# Mutating a minibinder against a SKP1-like protein

The site on this SKP1-like protein from Dioscorea cayennensis subsp. rotundata mixes nonpolar side chains with acidic and amide groups. The chemical problem is to cover the greasy surface without stripping water from polar groups that get no partner in return. All structures and binding effects here come from computation, not from measurement.

Target sequence: MASMDAPEEVKKKKKKKKKKVNLISSDGQRFEVDVDLAEQSPIISTAVQQHDGDDPPTISINVSSEILPKIIDYWETHAQEEPESVRKKNELWDAEFVKMDTPLLAPVIMAANYLEMTELVDITCQRVADLIKGKTIEEMHEILGIENNLTKEEEDELRQQIPWAFQDDVPDEEPNA

Starting binder, 68 residues: SEEVRELRERIVREYPEFEPFFERVEERLPEELAEQIIRLASRASERARGNLPRLHEAFGAIYFLFLR

Structure prediction before any mutation:
């Protein structure tokens, strides 16, 4: 029994060529990124839509070349449309993602805010809040990598004006019996 | 911008203790960065709605990360 099974109409569609965008970091490095990924940022999406031309658009963004790879990793992970099961997987990935080197948190927060990536802002800000919970001001500066150049007089004034920023009520640890 | 000013006013109306935070932002930072910080603070306020200790922690974090 002969089988002729090469109908031309049964070809699966090939994956379409993906459009690219060139992102120029704030320190001048060029990153070529799929437009579909980068459009998770509304400001990049708007800039892409306003571009005339056949070549990939080139868009300068206020994100350093140290930080942009972190943003791209986030974009790649969140590229799929999100049924509930994918959203739960992304939440687990997000929890590990925000455990990046702590000095990178502030730059990533600022990049996410600039790019209008609301969910990324939320999870990174929550991570900072979790890190500083119950810490003294010295511990916060050490954890976050913040330069402390306040004089005693400046610190005293700040404690009076913004007392909510100082978490001095740390529960006493009971001594070992 | 007008949008940023409204965000600031809404937060300070409900939480007057944060007026010095916003004064510091406006005093110490260039206008573009100040607007980004105010939008960040607005997001933190919305996320922490109804939980004052969490709001204090978030604003403290933003203050010490960006306004030191």
């Amino acid at each position: 029994m002969a089988s002729m099974d090469a109908p031309e109409e049964v070809k699966k569609k090939k994956k379409k060529k993906k459009k690219k965008v060139n992102l120029i970091s704030s320190d001048g490095q060029r990153f070529e990124v799929d437009v579909d990924l980068a459009e998770q940022s509304p400001i990049i999406s708007t800039a892409v839509q306003q571009h005339d031309g056949d070549d990939p658009p080139t868009i300068s963004i206020n994100v350093s070349s140290e930080i942009l790879p972190k943003i791209i990793d986030y974009w790649e992970t969140h590229a799929q449309e999100e049924p509930e099961s994918v959203r739960k997987k992304n939440e687990l990935w997000d929890a590990e993602f925000v455990k990046m080197d702590t000095p990178l948190l502030a730059p990533v927060i600022m990049a996410a805010n600039y790019l209008e990536m609301t969910e990324l802002v939320d999870i990174t800000c929550q991570r900072v809040a979790d890190l500083i919970k119950g810490k003294t001001i010295e511990e916060m500066h050490e954890i976050l990598g913040i330069e402390n150049n306040l004089t005693k007089e400046e610190e005293d004034e700040l404690r009076q004006q913004i007392p909510w920023a100082f978490q001095d009520d740390v529960p006493d640890e009971e001594p070992n019996a | 911008s007008e949008e940023v000013r409204e965000l600031r006013e809404r937060i300070v109306r409900e939480y007057p203790e944060f007026e010095p935070f916003f004064e510091r932002v406006e005093e110490r930072l260039p206008e573009e960065l100040a607007e980004q910080i105010i939008r960040l603070a607005s997001r933190a306020s919305e996320r922490a709605r109804g939980n004052l200790p969490r709001l204090h922690e978030a604003f403290g974090a933003i203050y010490f990360l960006f306004l030191r």

Each step is compared with the parent, the best design so far. The starting binder has no reliably modelled position on the target.

## Step 1: L40F

L40F puts an aromatic ring in binder helix 3, where the leucine has no assignable contacts. The variant will presumably bind more weakly than the parent. Its placement is also uncertain, so contacts offer no explanation.

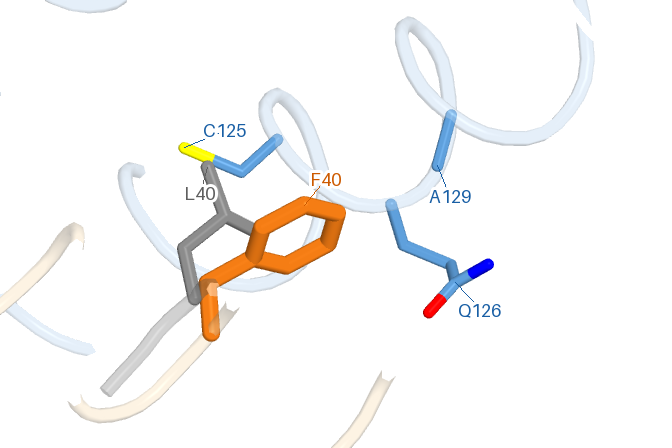
L40F near target C125, Q126 and A129, with the old binder overlaid on the new pose, the old side chain gray, the new one orange and target residues blue. Only one of the repeated predictions is pictured each time, with dashes for its possible hydrogen bonds; the discussion ignores those that don't recur across predictions.

## Step 2: Q36R

Q36R adds a positive charge to helix 3, replacing a glutamine with no established partner. On its own, it is predicted to disfavor binding. The binder still finds no definite pose, and the cause stays open.

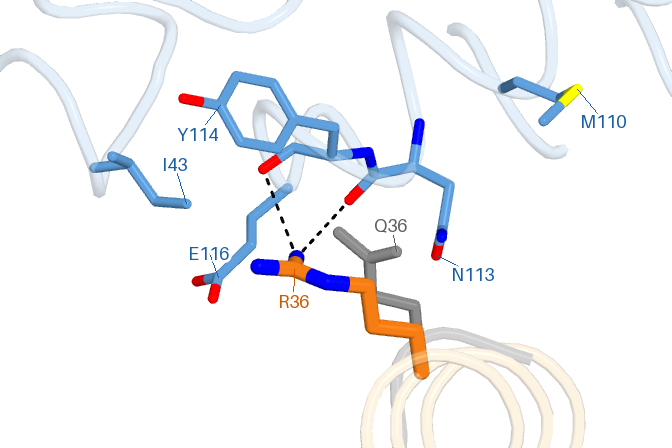
Q36R with target I43, M110, N113, Y114 and E116.

## Step 3: L40H

The binder is changed by L40H, which trades the same unplaced leucine for a polar ring. The computed result is weaker binding. Again there is no dependable interface to interpret.

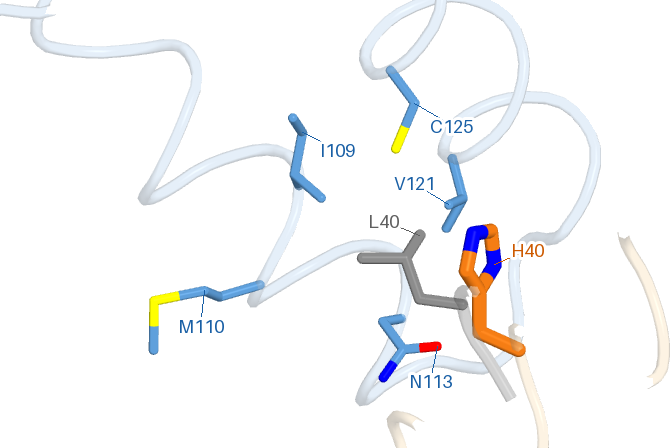
L40H with target I109, M110, N113, V121 and C125.

## Step 4: A44L

A44L enlarges a helix 3 alanine that has no known contacts. The variant is expected to bind far more strongly than the parent. A well-defined complex emerges, with L44 against target V121 and C125. Leucine probably reaches a nonpolar patch that a methyl group cannot, anchoring the helix. A44L is carried forward.

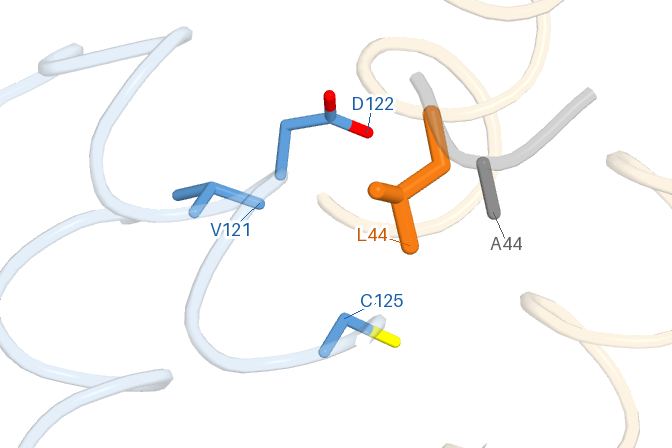
A44L with target V121, D122 and C125.

## Step 5: L65A

L65A shortens a helix 4 leucine that rests against target A106, V128 and L144. By itself, it is predicted to disfavor binding strongly. The pose becomes uncertain, plausibly because alanine leaves a gap among these nonpolar residues.

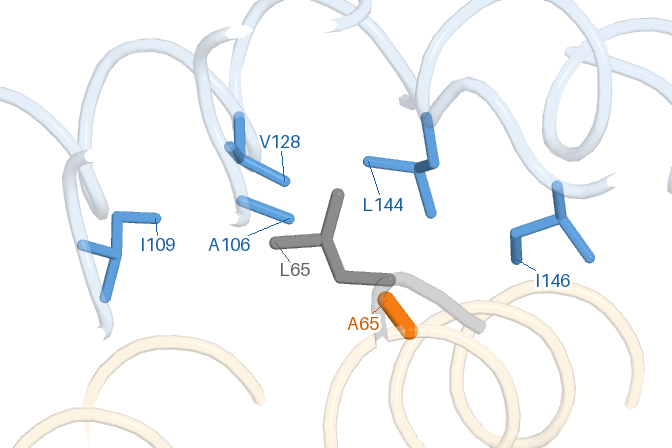
L65A with target A106, I109, V128, L144 and I146.

## Step 6: L65V

L65V places valine where leucine meets target A106, V128 and L144. What follows in the model is a large loss of binding, with no settled pose. Nonpolar character seems insufficient here: valine is shorter, and its β-branch suits a helix less well.

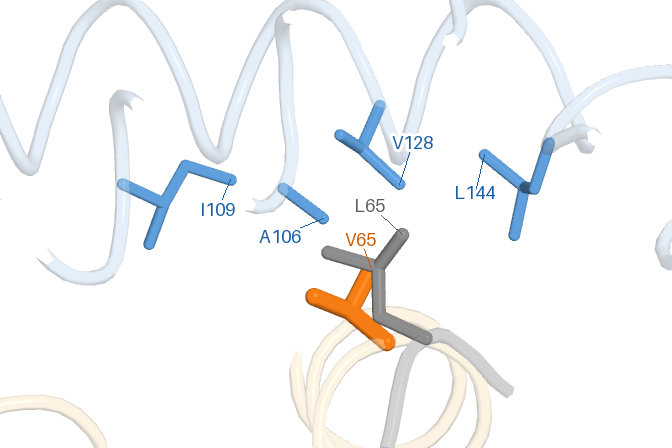
L65V with target A106, I109, V128 and L144.

## Step 7: R68K

R68K changes the binder's C-terminal residue, which lies against target I146, while keeping its charge. The variant will presumably bind much more weakly than the parent.

K68 holds no lasting contact. Three more interactions disappear: the salt bridge from binder R54 to target D122, the hydrogen bond from binder E57 to target Q126, and the contact of binder F64 with target I132. Arginine's broad, flat guanidinium may help seat helix 4 in a way that lysine's amine cannot.

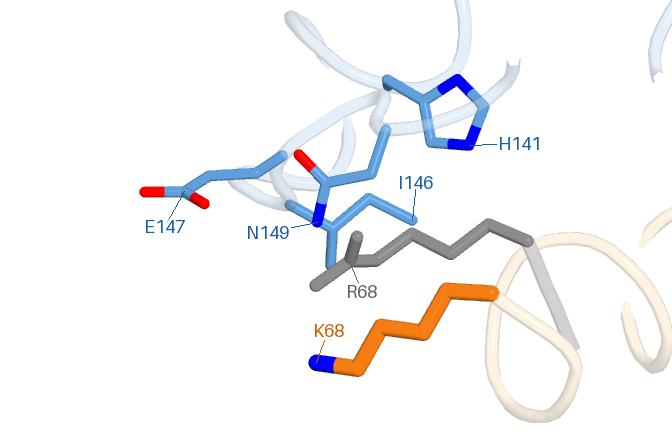
R68K with target H141, I146, E147 and N149.

## Step 8: L44H

L44H replaces the leucine that covers target V121 and C125. Taken alone, it is computed to weaken binding sharply, and the complex loses its definition. With alanine apparently too small and histidine probably too polar or the wrong shape, this patch seems to favor a sizeable aliphatic group.

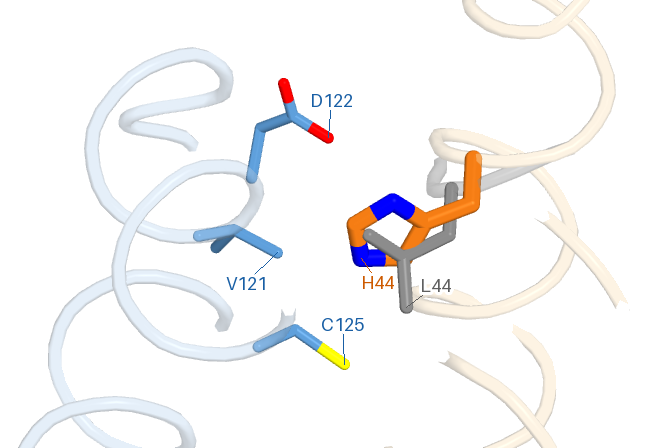
L44H overlaid on the parent's pose, with target V121, D122 and C125.

## Step 9: L40A

The binder is changed by L40A, trimming a leucine that now contacts target I109, N113 and V121. The predicted consequence is severe impairment, and the binder can no longer be placed reliably. Lost nonpolar contact is the likely cause. Both rings also fared worse, though in the starting binder, so leucine's shape may matter as well as its size.

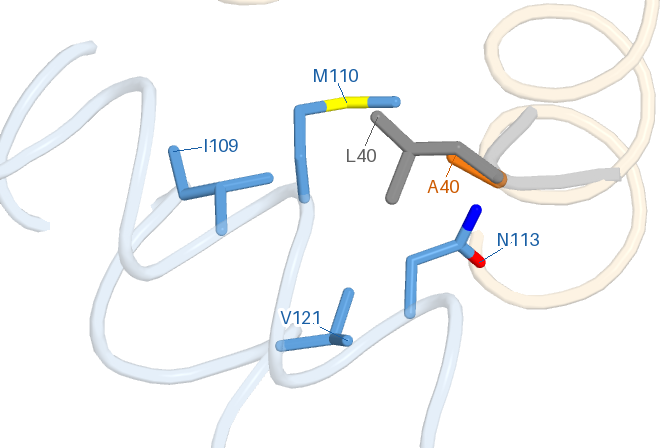
L40A overlaid on the parent's pose, with target I109, M110, N113 and V121.

## Step 10: A61P

A61P puts proline within helix 4, where alanine sits against target V128 and A129. Binding is expected to be far weaker than the parent's, and no clear pose remains. Proline lacks the backbone NH that a helix needs and probably distorts this stretch.

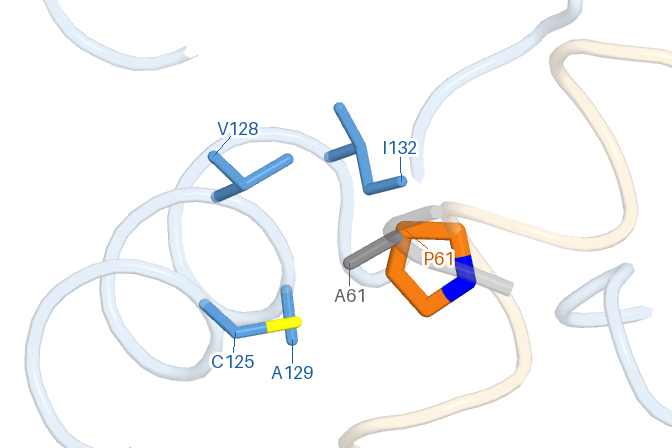
A61P overlaid on the parent's pose, with target C125, V128, A129 and I132.

## Step 11: R24I

R24I replaces a helix 2 arginine that touches target L158. On its own, it appears in the model to disfavor binding heavily, leaving the placement unresolved. Although L158 is nonpolar, isoleucine may lack the reach to meet it, and it removes a positive charge from an acidic neighborhood.

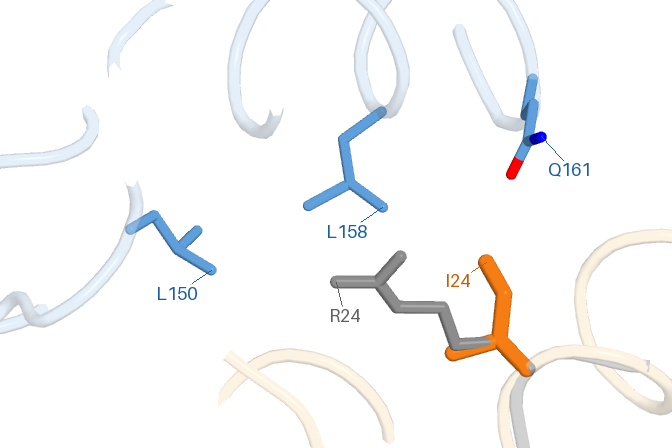
R24I overlaid on the parent's pose, with target L150, L158 and Q161.

## Step 12: R39Y+L65A

R39Y+L65A alters a helix 3 arginine that only grazes target N113, along with the leucine contacting target A106, V128 and L144. Computed binding drops steeply, and the pose is undetermined. L65A did this alone, so the tyrosine evidently offers no rescue, but its own effect is unknown.

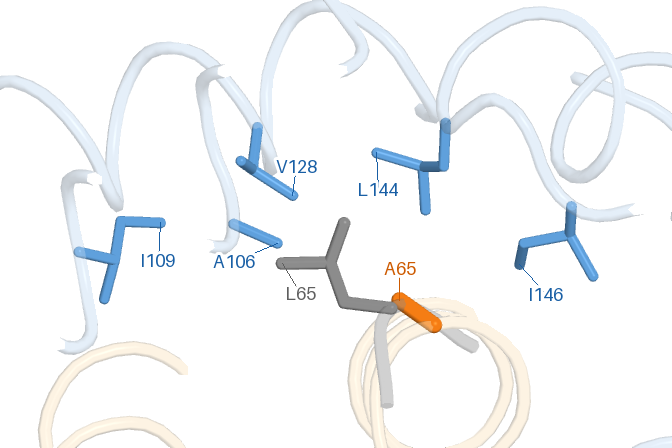
L65A with target A106, I109, V128, L144 and I146.

## Step 13: R43F

R43F replaces a helix 3 arginine that hydrogen-bonds to target N113 and leans on T118. The variant will presumably bind far more weakly than the parent. It has no trustworthy pose. Phenylalanine cannot donate that hydrogen bond and likely suits this polar, acidic edge poorly.

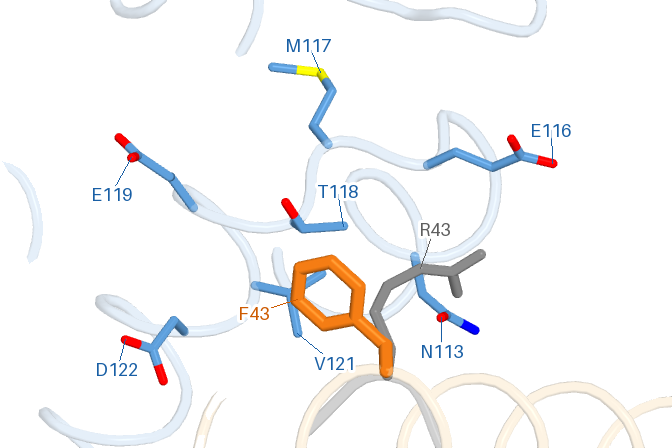
R43F overlaid on the parent's pose, with target N113, E116, M117, T118, E119, V121 and D122.

## Step 14: L33R

L33R lengthens and charges a helix 3 residue that makes only glancing contact with target M110. Taken on its own, it is predicted to favor binding.

R33 now lies against M110, perhaps using its methylene chain while the charge stays in water. Elsewhere, binder R68 gains hydrogen bonds to target H141 and N149 and a contact with L150. The benefit may partly reflect a small reseating of the binder. L33R is carried forward.

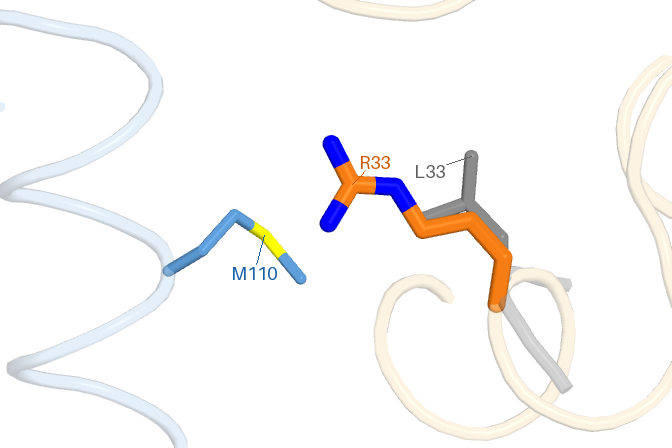
L33R with target M110.

## Step 15: P20T

The binder is changed by P20T, at a helix 2 proline that touches target Q161. The modelled result is essentially no net effect on binding. Threonine keeps the contact, suggesting that it does not require the proline ring. The parent is retained.

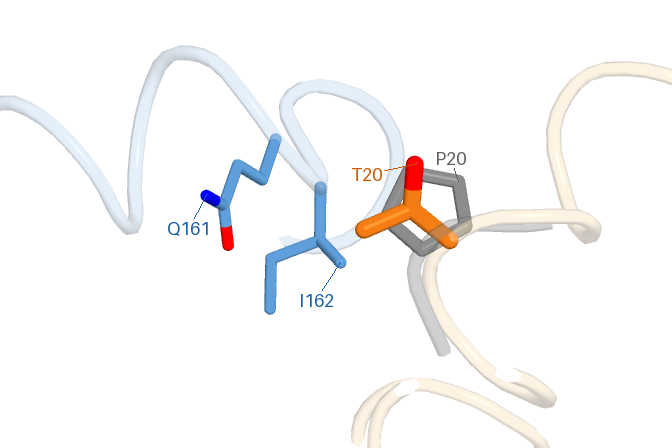
P20T with target Q161 and I162.

## Step 16: L65Y

L65Y enlarges the leucine that meets target A106 and V128 in the current parent. The variant is expected to bind much more weakly, and its position becomes indefinite. Tyrosine may crowd the site or bury an unpaired hydroxyl. Together with alanine and valine, it points to a close fit around leucine.

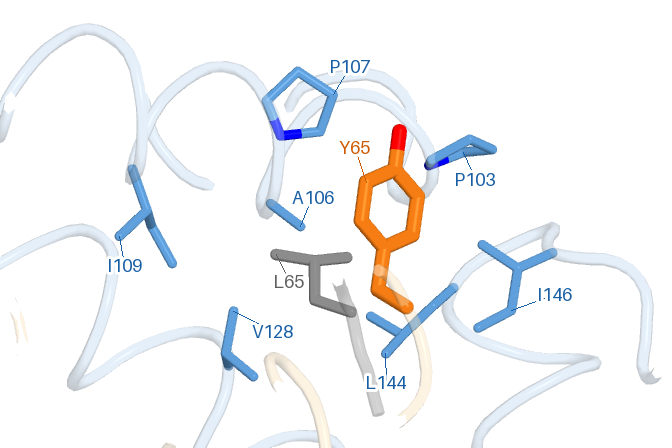
L65Y with target P103, A106, P107, I109, V128, L144 and I146.

## Step 17: P20G+A58L

P20G+A58L removes the proline touching target Q161 and enlarges a helix 4 alanine with no persistent contact. Together, the mutations are predicted to favor binding.

G20 lets go of the target, while L58 settles against target C125 and Q126. Binder R24 gains a salt bridge to target E157, and binder R54 a hydrogen bond to Q126. Target W164 loses its contacts with binder E17 and F18, including a backbone hydrogen bond to E17, and forms one with binder H56 instead.

Leucine may extend the nonpolar contact beside L44, and glycine may let helix 2 adjust. Neither is tested alone, so the credit cannot be divided. Both are carried forward.

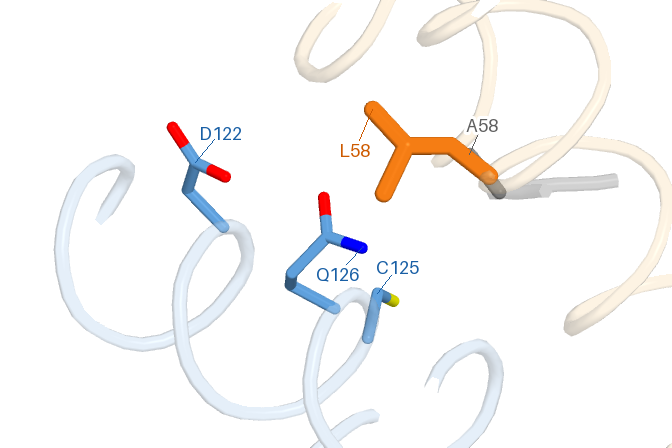
A58L with target D122, C125 and Q126.

## The resulting design

The best design is P20G+L33R+A44L+A58L. It has a confidently modelled interface and is predicted to bind far better than the starting binder.

Final sequence: SEEVRELRERIVREYPEFEGFFERVEERLPEERAEQIIRLASRLSERARGNLPRLHELFGAIYFLFLR

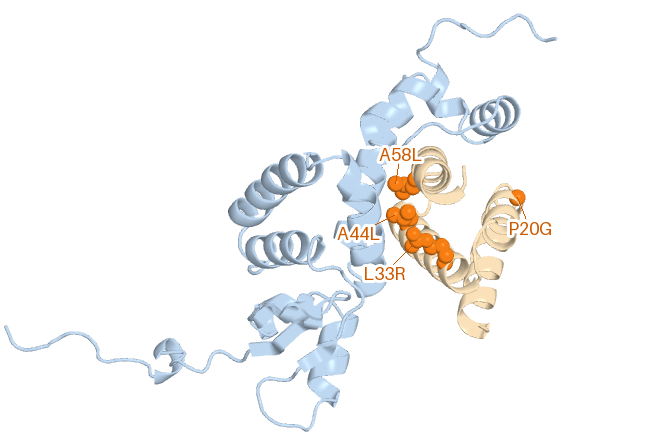
The whole final complex, with the target pale blue, the binder pale orange and side chains that differ from the start as orange spheres.

## What this target wants from a binder

The predictions favor a nonpolar center built from binder helices 3 and 4, with leucines at 40, 44 and 65. L40 covers target I109 and V121, L44 covers V121 and C125, and L65 meets A106 and V128. Binder A61 and L58 add to this surface. F64 also sits among target I132, M140 and L144, and F66 against A106 and M110, although neither is tested by mutation.

Around that center, the predictions favor arginines: binder R24 pairs with target E157, R43 hydrogen-bonds to N113, and R68 to H141. The untested R28, R47 and R54 add salt bridges to the target's acidic rim. Arginine is also preferred over leucine at binder position 33, though its M110 contact is not evident in the final model. Position 20 appears tolerant.

The predictions argue against shrinking L40 or L65, placing rings at 40 or 65 or histidine at 44, and putting proline at 61. They also disfavor the nonpolar replacements tried for R24 and R43, and even the charge-preserving lysine at 68.